# Side-chain replacements in a minibinder for a Chloroflexota cyclase protein

The target is an adenylate/guanylate cyclase domain-containing protein from a Chloroflexota bacterium.

Target sequence: MSLPTGTVTFFFSDIEGSTRLIQQLGERYPDVLLAHHTVLRQALAEHGGSELRTEGDSFFIVFGSALDACSGAAAAQQALQSHAWPEGGRVQVRIGLHTGEATLVGNEYLGLDVHRRCSSRKRRARSSITCFHPA

Starting binder sequence: MIEKSFEEMLKEAEEVVDSIEPGEEVEFDMGKAIGTVRLDEEDADTLELLIYDKETGQRTQLFAYGENGKEVAKAFLEVAIDKALQ

This is the structural model for those sequences.
């Protein structure tokens, strides 16, 4: 379908503790990563999400409304928690949402700086929340 | 006694979100679930959002970033209220 324009909501996620998970699962990690992709894609698409990019354990999705993004995020977390993961392979994700104005040219959003709008990195207190992590 | 409608509950929640102060945490007990919204102490554009489902123990944690973070928080509460009324 067409990607949304105007005011949109971006969804970002990555796997919490992915380094430890890779070490614990070894050769099984690719299958767990694939299952995580499948679970997220289904939940997010059912709520109107359009996948923009997947890089390793990181997802980048756009929604036409904050309501749909929140519904999709909740469904995704519930689906991950209900999924039958192998021992030591339970996947948990950190999800961030950002609503803003987006300009779409073709299939690419121009001027997108959502990662730079994540703000708390300058604060070093452990209660701080970092918006995004490199996988 | 007349129960509040979905729209009345949402409007009240939205007004609370609009008035939230840095470092403040607001809890919304919706019977079957508890919703929590916290505005970051130092970054007025970052909110932490949590739904705890009392029946299943499931937790939904989201972070809302950017100048429209309160808009996302309001949408989050709408989802939570709708689910609680089911």
């Amino acid at each position: 379908m067409s990607l949304p324009t105007g005011t949109v909501t971006f969804f970002f996620s990555d796997i919490e503790g992915s380094t430890r998970l890779i070490q614990q699962l070894g050769e099984r990690y690719p299958d767990v990563l694939l299952a995580h992709h499948t679970v997220l894609r289904q939940a997010l698409a059912e709520h109107g999400g359009s996948e923009l990019r997947t890089e390793g354990d990181s997802f980048f999705i756009v929604f036409g409304s904050a309501l749909d993004a929140c519904s999709g995020a909740a469904a995704a977390q519930q689906a991950l928690q209900s999924h039958a993961w192998p021992e030591g392979g339970r996947v948990q994700v950190r999800i961030g949402l950002h609503t803003g104005e987006a300009t779409l040219v073709g299939n690419e959003y121009l001027g997108l700086d959502v990662h730079r709008r994540c703000s708390s990195r300058k604060r070093r207190a452990r209660s701080s929340i970092t918006c995004f992590h490199p996988a | 006694m007349i129960e509040k409608s979905f729209e009345e509950m949402l409007k009240e929640a939205e007004e609370v979100v609009d008035s939230i102060e840095p470092g403040e945490e607001v809890e919304f007990d919706m019977g079957k679930a508890i919703g929590t919204v916290r505005l970051d102490e130092e970054d007025a554009d970052t909110l932490e959002l949590l739904i705890y489902d009392k029946e299943t123990g499931q937790r939904t944690q989201l972070f809302a970033y950017g100048e429209n973070g309160k808009e996302v928080a309001k949408a989050f509460l709408e989802v939570a209220i709708d689910k609680a009324l089911q």

All structures and binding effects described here are computed predictions, not experimental findings.

## 1. E41D/E42R/E71G

E41D/E42R/E71G is predicted to weaken affinity greatly. The binder's loop residues E41 and E42 have no lasting target contact, and E71, in its second helix, only grazes target T99. The mutant cannot be placed reliably on the target. Glycine may destabilize the helix, but the replacements cannot be judged separately.

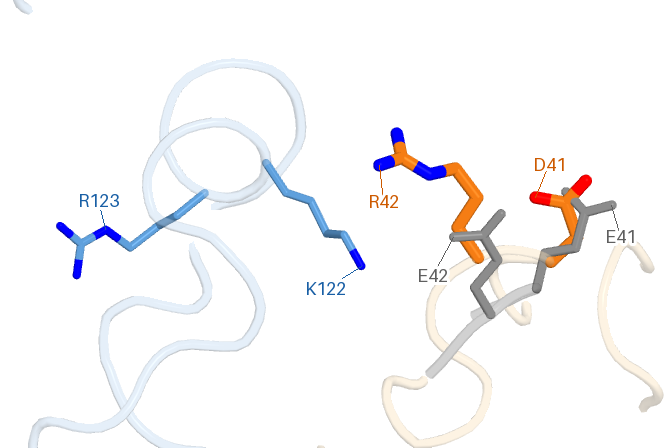
E42R and E41D with target K122 and R123; old side chains are gray, new ones orange and target residues blue. The close-ups each come from a single predicted structure, whose polar contacts are dashed; only those that persist from model to model count as bonds in the text.

## 2. E48M/F63I

If tested, E48M/F63I is expected to fall behind its parent, the starting design. Binder position 48, on the third strand, makes no lasting contact as either residue. Position 63, on the fourth strand, keeps its backbone hydrogen bonds to target I95 and L97, but isoleucine meets target I129 where phenylalanine lay against R94. The binder also shifts, and either replacement could be responsible.

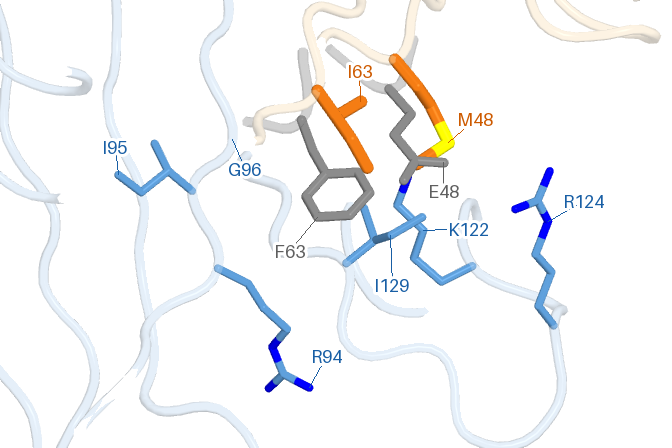
F63I and E48M with target R94, I95, G96, K122, R124 and I129.

## 3. T60V

In silico, T60V improves affinity over the parent. Threonine and valine both rest against target A74 and Q77 from the binder's fourth strand, although the binder moves. Valine keeps the branched shape that suits a strand and trades a hydroxyl for a methyl, plausibly a better match for alanine and the hydrocarbon part of glutamine. This mutant becomes the parent.

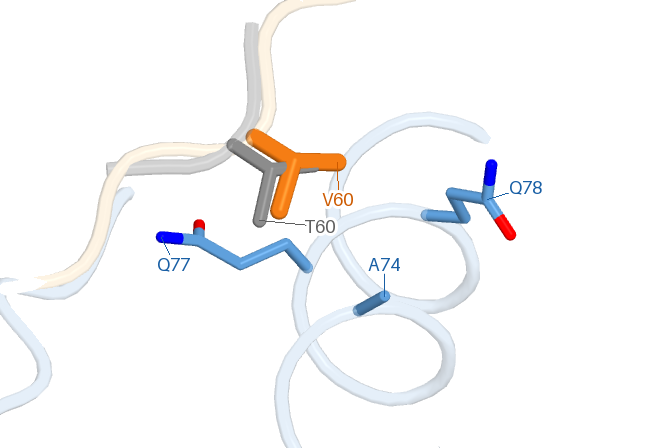
T60V with target A74, Q77 and Q78.

## 4. F63Y

F63Y is predicted to strongly disfavor complex formation. Tyrosine preserves the backbone bonds to target I95 and L97. As the binder repositions, its R59 gains a salt bridge to target E16 and its V72 reaches T99, while its Q58 loses a hydrogen bond to S82. These exchanges do not clearly explain so large a penalty for one added hydroxyl.

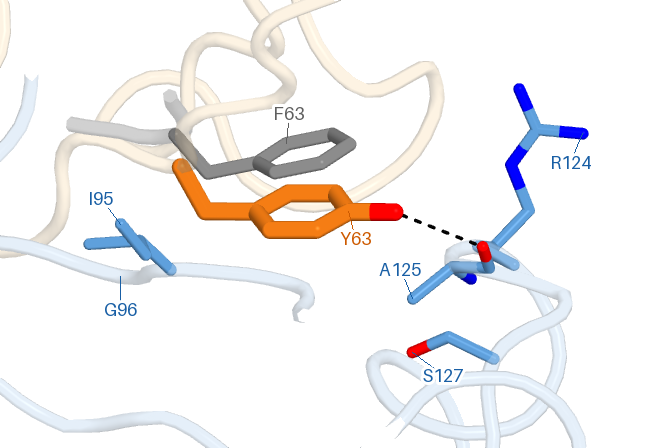
F63Y with target I95, G96, R124, A125 and S127.

## 5. D43F/N68L

D43F/N68L sharply lowers predicted affinity. Both sites lie in binder loops: D43 has no stable target partner, while N68 rests on target T99 and hydrogen-bonds to its backbone. No dependable complex emerges for the mutant. Leucine's side chain cannot make that bond, though the greasy phenylalanine at 43 may also contribute.

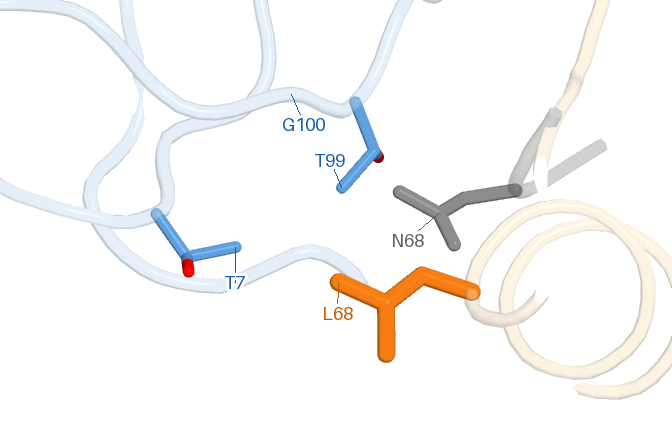
N68L with target T7, T99 and G100.

## 6. Q61M/F63Y/F76Y

Q61M/F63Y/F76Y is expected to come out far behind the parent. Binder Q61 has a backbone hydrogen bond with target Q77, whereas methionine only brushes Q77 and I95. Y63 keeps the strand pairing and meets I129, and Y76, in the binder's second helix, extends its contact from target C70 to A73 and A74.

Meanwhile, binder Q58, R59 and V60 lose their respective links to target S82, Q81 and A74. Loosening this end of the strand may outweigh the added packing.

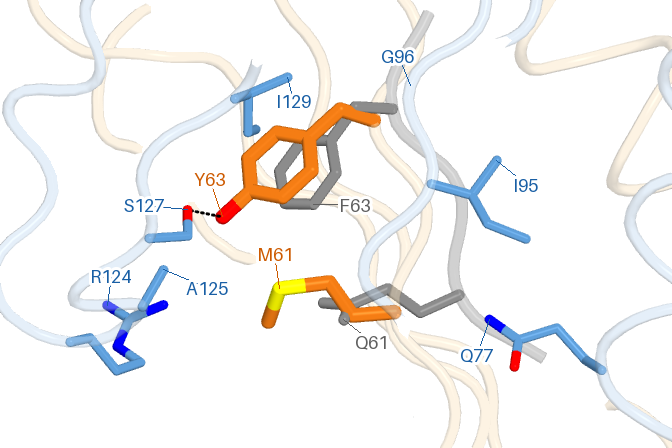
F63Y and Q61M with target Q77, I95, G96, R124 and I129.

## 7. R59A/F63E

The computed affinity of R59A/F63E declines steeply. Both fourth-strand positions retain their backbone bonds, 59 to target Q81 and 63 to I95 and L97. The binder nevertheless slips, separating its Q58 from target S82 and its V60 from A74. A charge in place of the aromatic ring may be costly, but the loss of arginine is not tested alone.

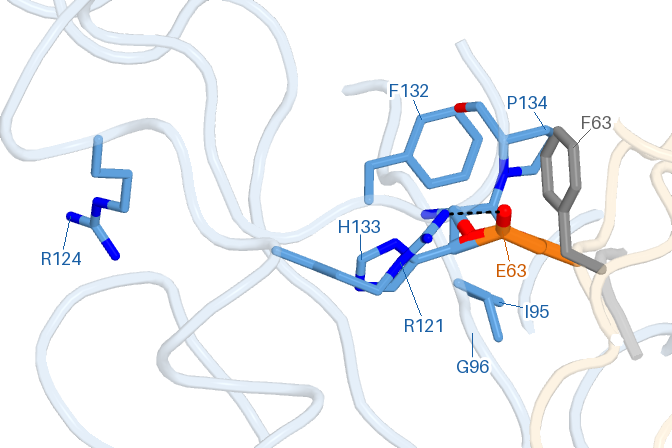
F63E with target I95, G96, R121, R124 and F132.

## 8. E48M

E48M alone is predicted to hinder complex formation severely. Neither glutamate nor methionine at this third-strand position holds a contact with the target, yet the binder settles differently. Direct contacts do not explain the result.

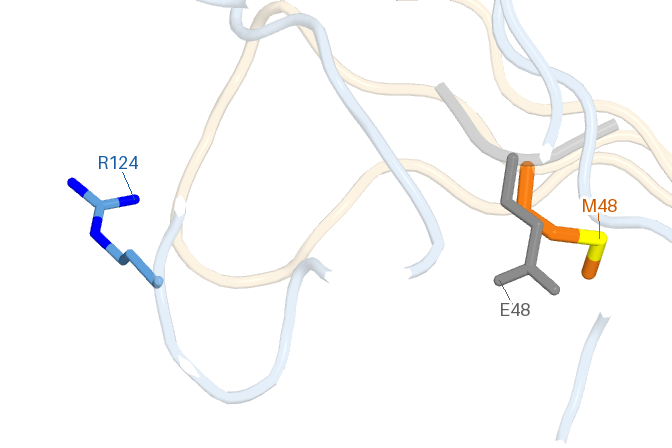
E48M with target R124.

## 9. A75L

A75L leaves predicted affinity about as it is. Both side chains lie against target A66 and L67 from the binder's second helix. Binder R59 gains a salt bridge to target E16, Y65 packing with H98 and F76 packing with A74, while the links from binder 58–60 to S82, Q81 and A74 lapse. Gains and losses may cancel, and the parent is retained.

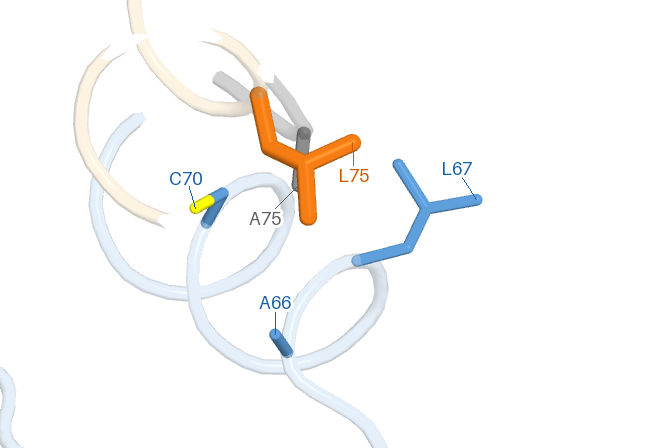
A75L with target A66, L67 and C70.

## 10. Y65A

If tested, Y65A is expected to trail the parent by a wide margin. Binder Y65, on the fourth strand, covers target G96 and forms backbone hydrogen bonds with L97 and H98. Alanine loses these and meets S128 and I129 instead, while binder 58–60 also lose contacts with the target helix. Glycine leaves room for a large neighbor, so the ring probably fills that space and steadies the strand pairing.

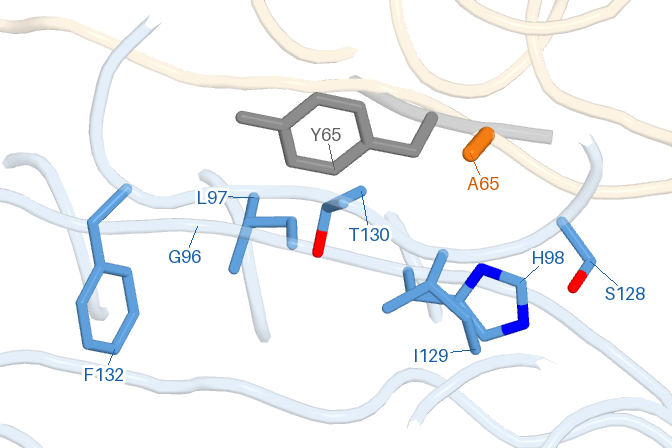
Y65A with target G96, L97, H98, S128 and I129.

## 11. T46I/E78W

In silico, T46I/E78W is roughly on par with the parent, which is kept. Binder position 46, on the third strand, has no persistent contact before or after. In the second helix, tryptophan leans on target L67 just as glutamate does. The larger ring finds no new partner, which may be why it brings no evident gain.

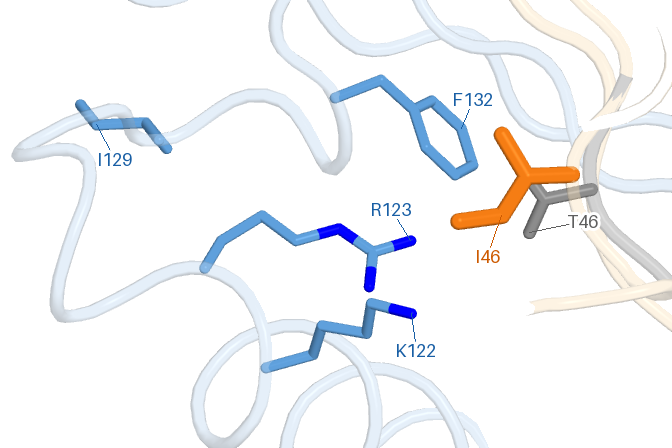
T46I with target K122, R123, I129 and F132.

## 12. F63Y/A75Y

F63Y/A75Y is predicted to disfavor binding heavily. In the parent, binder F63 pairs with target I95 and L97, and A75 sits against A66 and L67; the mutant has no trustworthy binding geometry. Tyrosine may crowd position 75, but F63Y alone already fares badly in this parent.

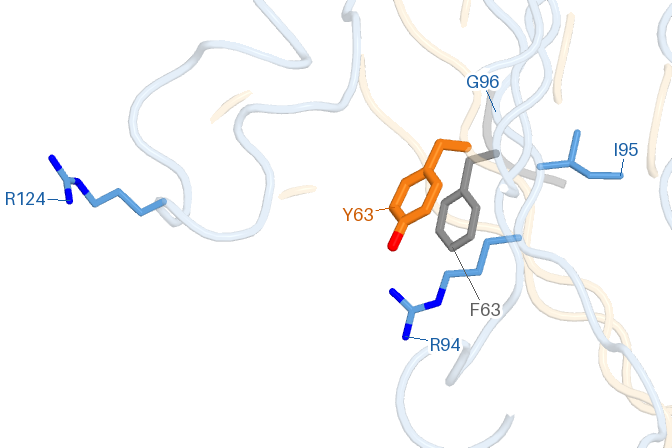
F63Y with target R94, I95, G96 and R124.

## 13. G66I

G66I greatly weakens predicted affinity. The binder's G66, in the loop after the fourth strand, lightly touches target H98, and with isoleucine the complex becomes uncertain. Glycine permits backbone angles that branched residues resist, so the replacement may distort this turn or crowd H98.

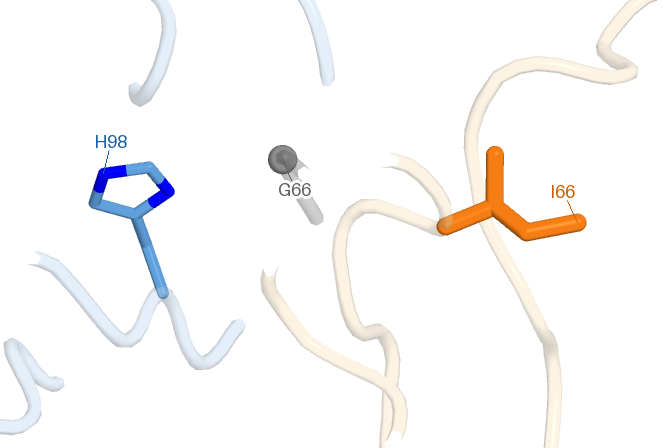
G66I near target H98, with the mutant superimposed on the parent's bound position.

## 14. L62I/N68R

L62I/N68R is expected to come out ahead of the parent. On the binder's fourth strand, isoleucine keeps leucine's contact with target I95 but gives up A73. In the loop, arginine forgoes asparagine's hydrogen bond, stays against target T99 and adds a salt bridge to E101. That charge pair is a plausible source of the gain, though neither replacement is isolated. Both pass into the new parent.

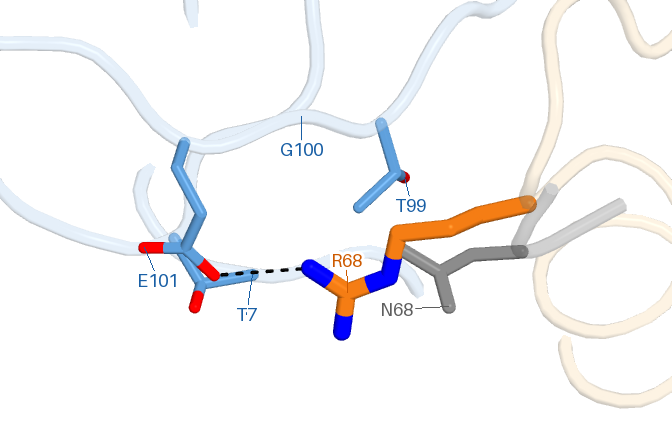
N68R with target T7, T99, G100 and E101.

## 15. R59K/F63Y

The modelled affinity of R59K/F63Y declines relative to the parent. Binder K59 keeps the backbone bond to target Q81, and Y63 keeps both the packing against R94 and the pairing with I95 and L97. These unchanged contacts offer no explanation.

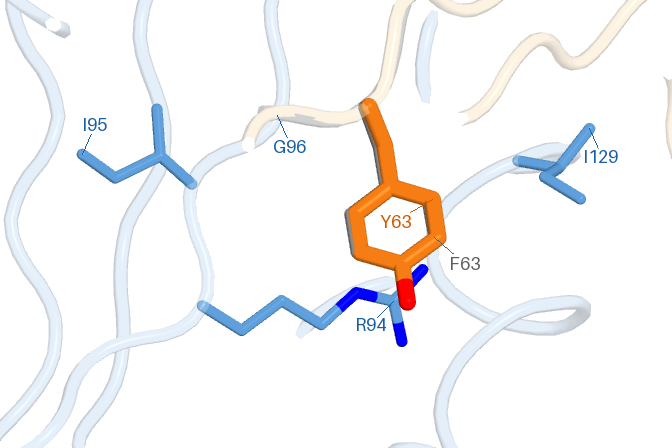
F63Y with target R94, I95, G96 and I129.

## 16. I51R/Q58K/F63Y

I51R/Q58K/F63Y is predicted to favor complex formation. From the binder's third strand, R51 just reaches target A74 and Q78, where isoleucine had no regular contact. K58 preserves glutamine's contact with Q81 and hydrogen bond to S82, and its long chain also lies along Q78. Y63 leaves R94 but stays paired with I95 and L97.

The binder resettles, bringing its I62 against target A73 and L97 while its V60 leaves Q77 and its F76 leaves C70. A better fit along the target helix may underlie the gain. Given its earlier results, tyrosine may merely be tolerated in this combination. All three replacements are carried forward.

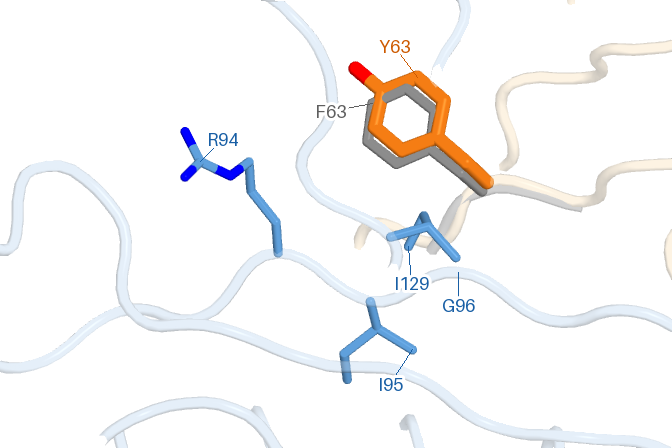
F63Y with target R94, I95, G96 and I129.

## 17. V60L/E67Q/R68Q

V60L/E67Q/R68Q markedly weakens predicted affinity, so the parent stands. Binder L60 meets target A74 and Q77 instead of valine's A74 and Q78, while neighboring Q61 loses its backbone bond to Q77 and K58 leaves Q78. Loop position 67 remains without a steady partner. Binder Q68 still touches target T99 but lacks the salt bridge to E101. Both the extra bulk at 60 and the lost charge pair could contribute.

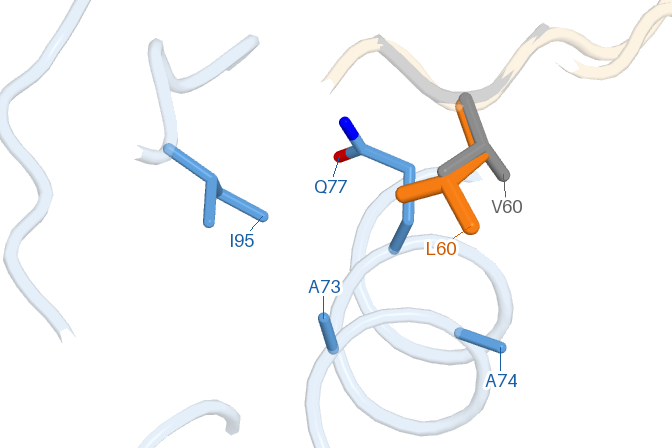
V60L with target A73, A74, Q77 and I95, the parent superimposed on the mutant's bound position.

## What the target asks of a binder

The best design is mutant 16, carrying I51R/Q58K/T60V/L62I/F63Y/N68R. Its interface is modelled with confidence, and its predicted binding is far better than that of the starting design.

Final binder sequence: MIEKSFEEMLKEAEEVVDSIEPGEEVEFDMGKAIGTVRLDEEDADTLELLRYDKETGKRVQIYAYGERGKEVAKAFLEVAIDKALQ

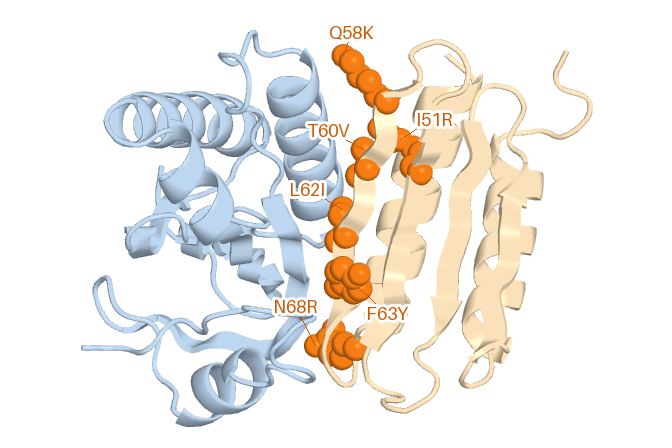
The final complex, with the target pale blue, the binder pale orange and side chains that differ from the start as orange spheres.

The predictions favor a binder strand that pairs with target I95 and L97 through positions 63 and 65, and makes backbone bonds to Q81 and Q77 through 59 and 61. Its side chains are best compact and nonpolar at 60, against A74, hydrophobic at 62, against A73, I95 and L97, and aromatic at 65, over G96. At 63, phenylalanine is the safer choice, since tyrosine succeeds only alongside R51 and K58.

At the ends of this strand, the favored design has a long hydrogen-bond donor at 58, facing target Q78, Q81 and S82, and a positive charge at 68, facing E101. Both arrive with other replacements, so their separate worth is uncertain. The binder's V72, A75, E78 and V79 cover target L97, A66, L67 and S71, and added bulk at 75 or 78 shows no predicted benefit.

The predictions argue against trimming binder Y65, putting a bulky residue at G66, or replacing E48 with methionine despite its lack of contacts. Binder R38 remains close to the like-charged target R126, a possible liability that is untested.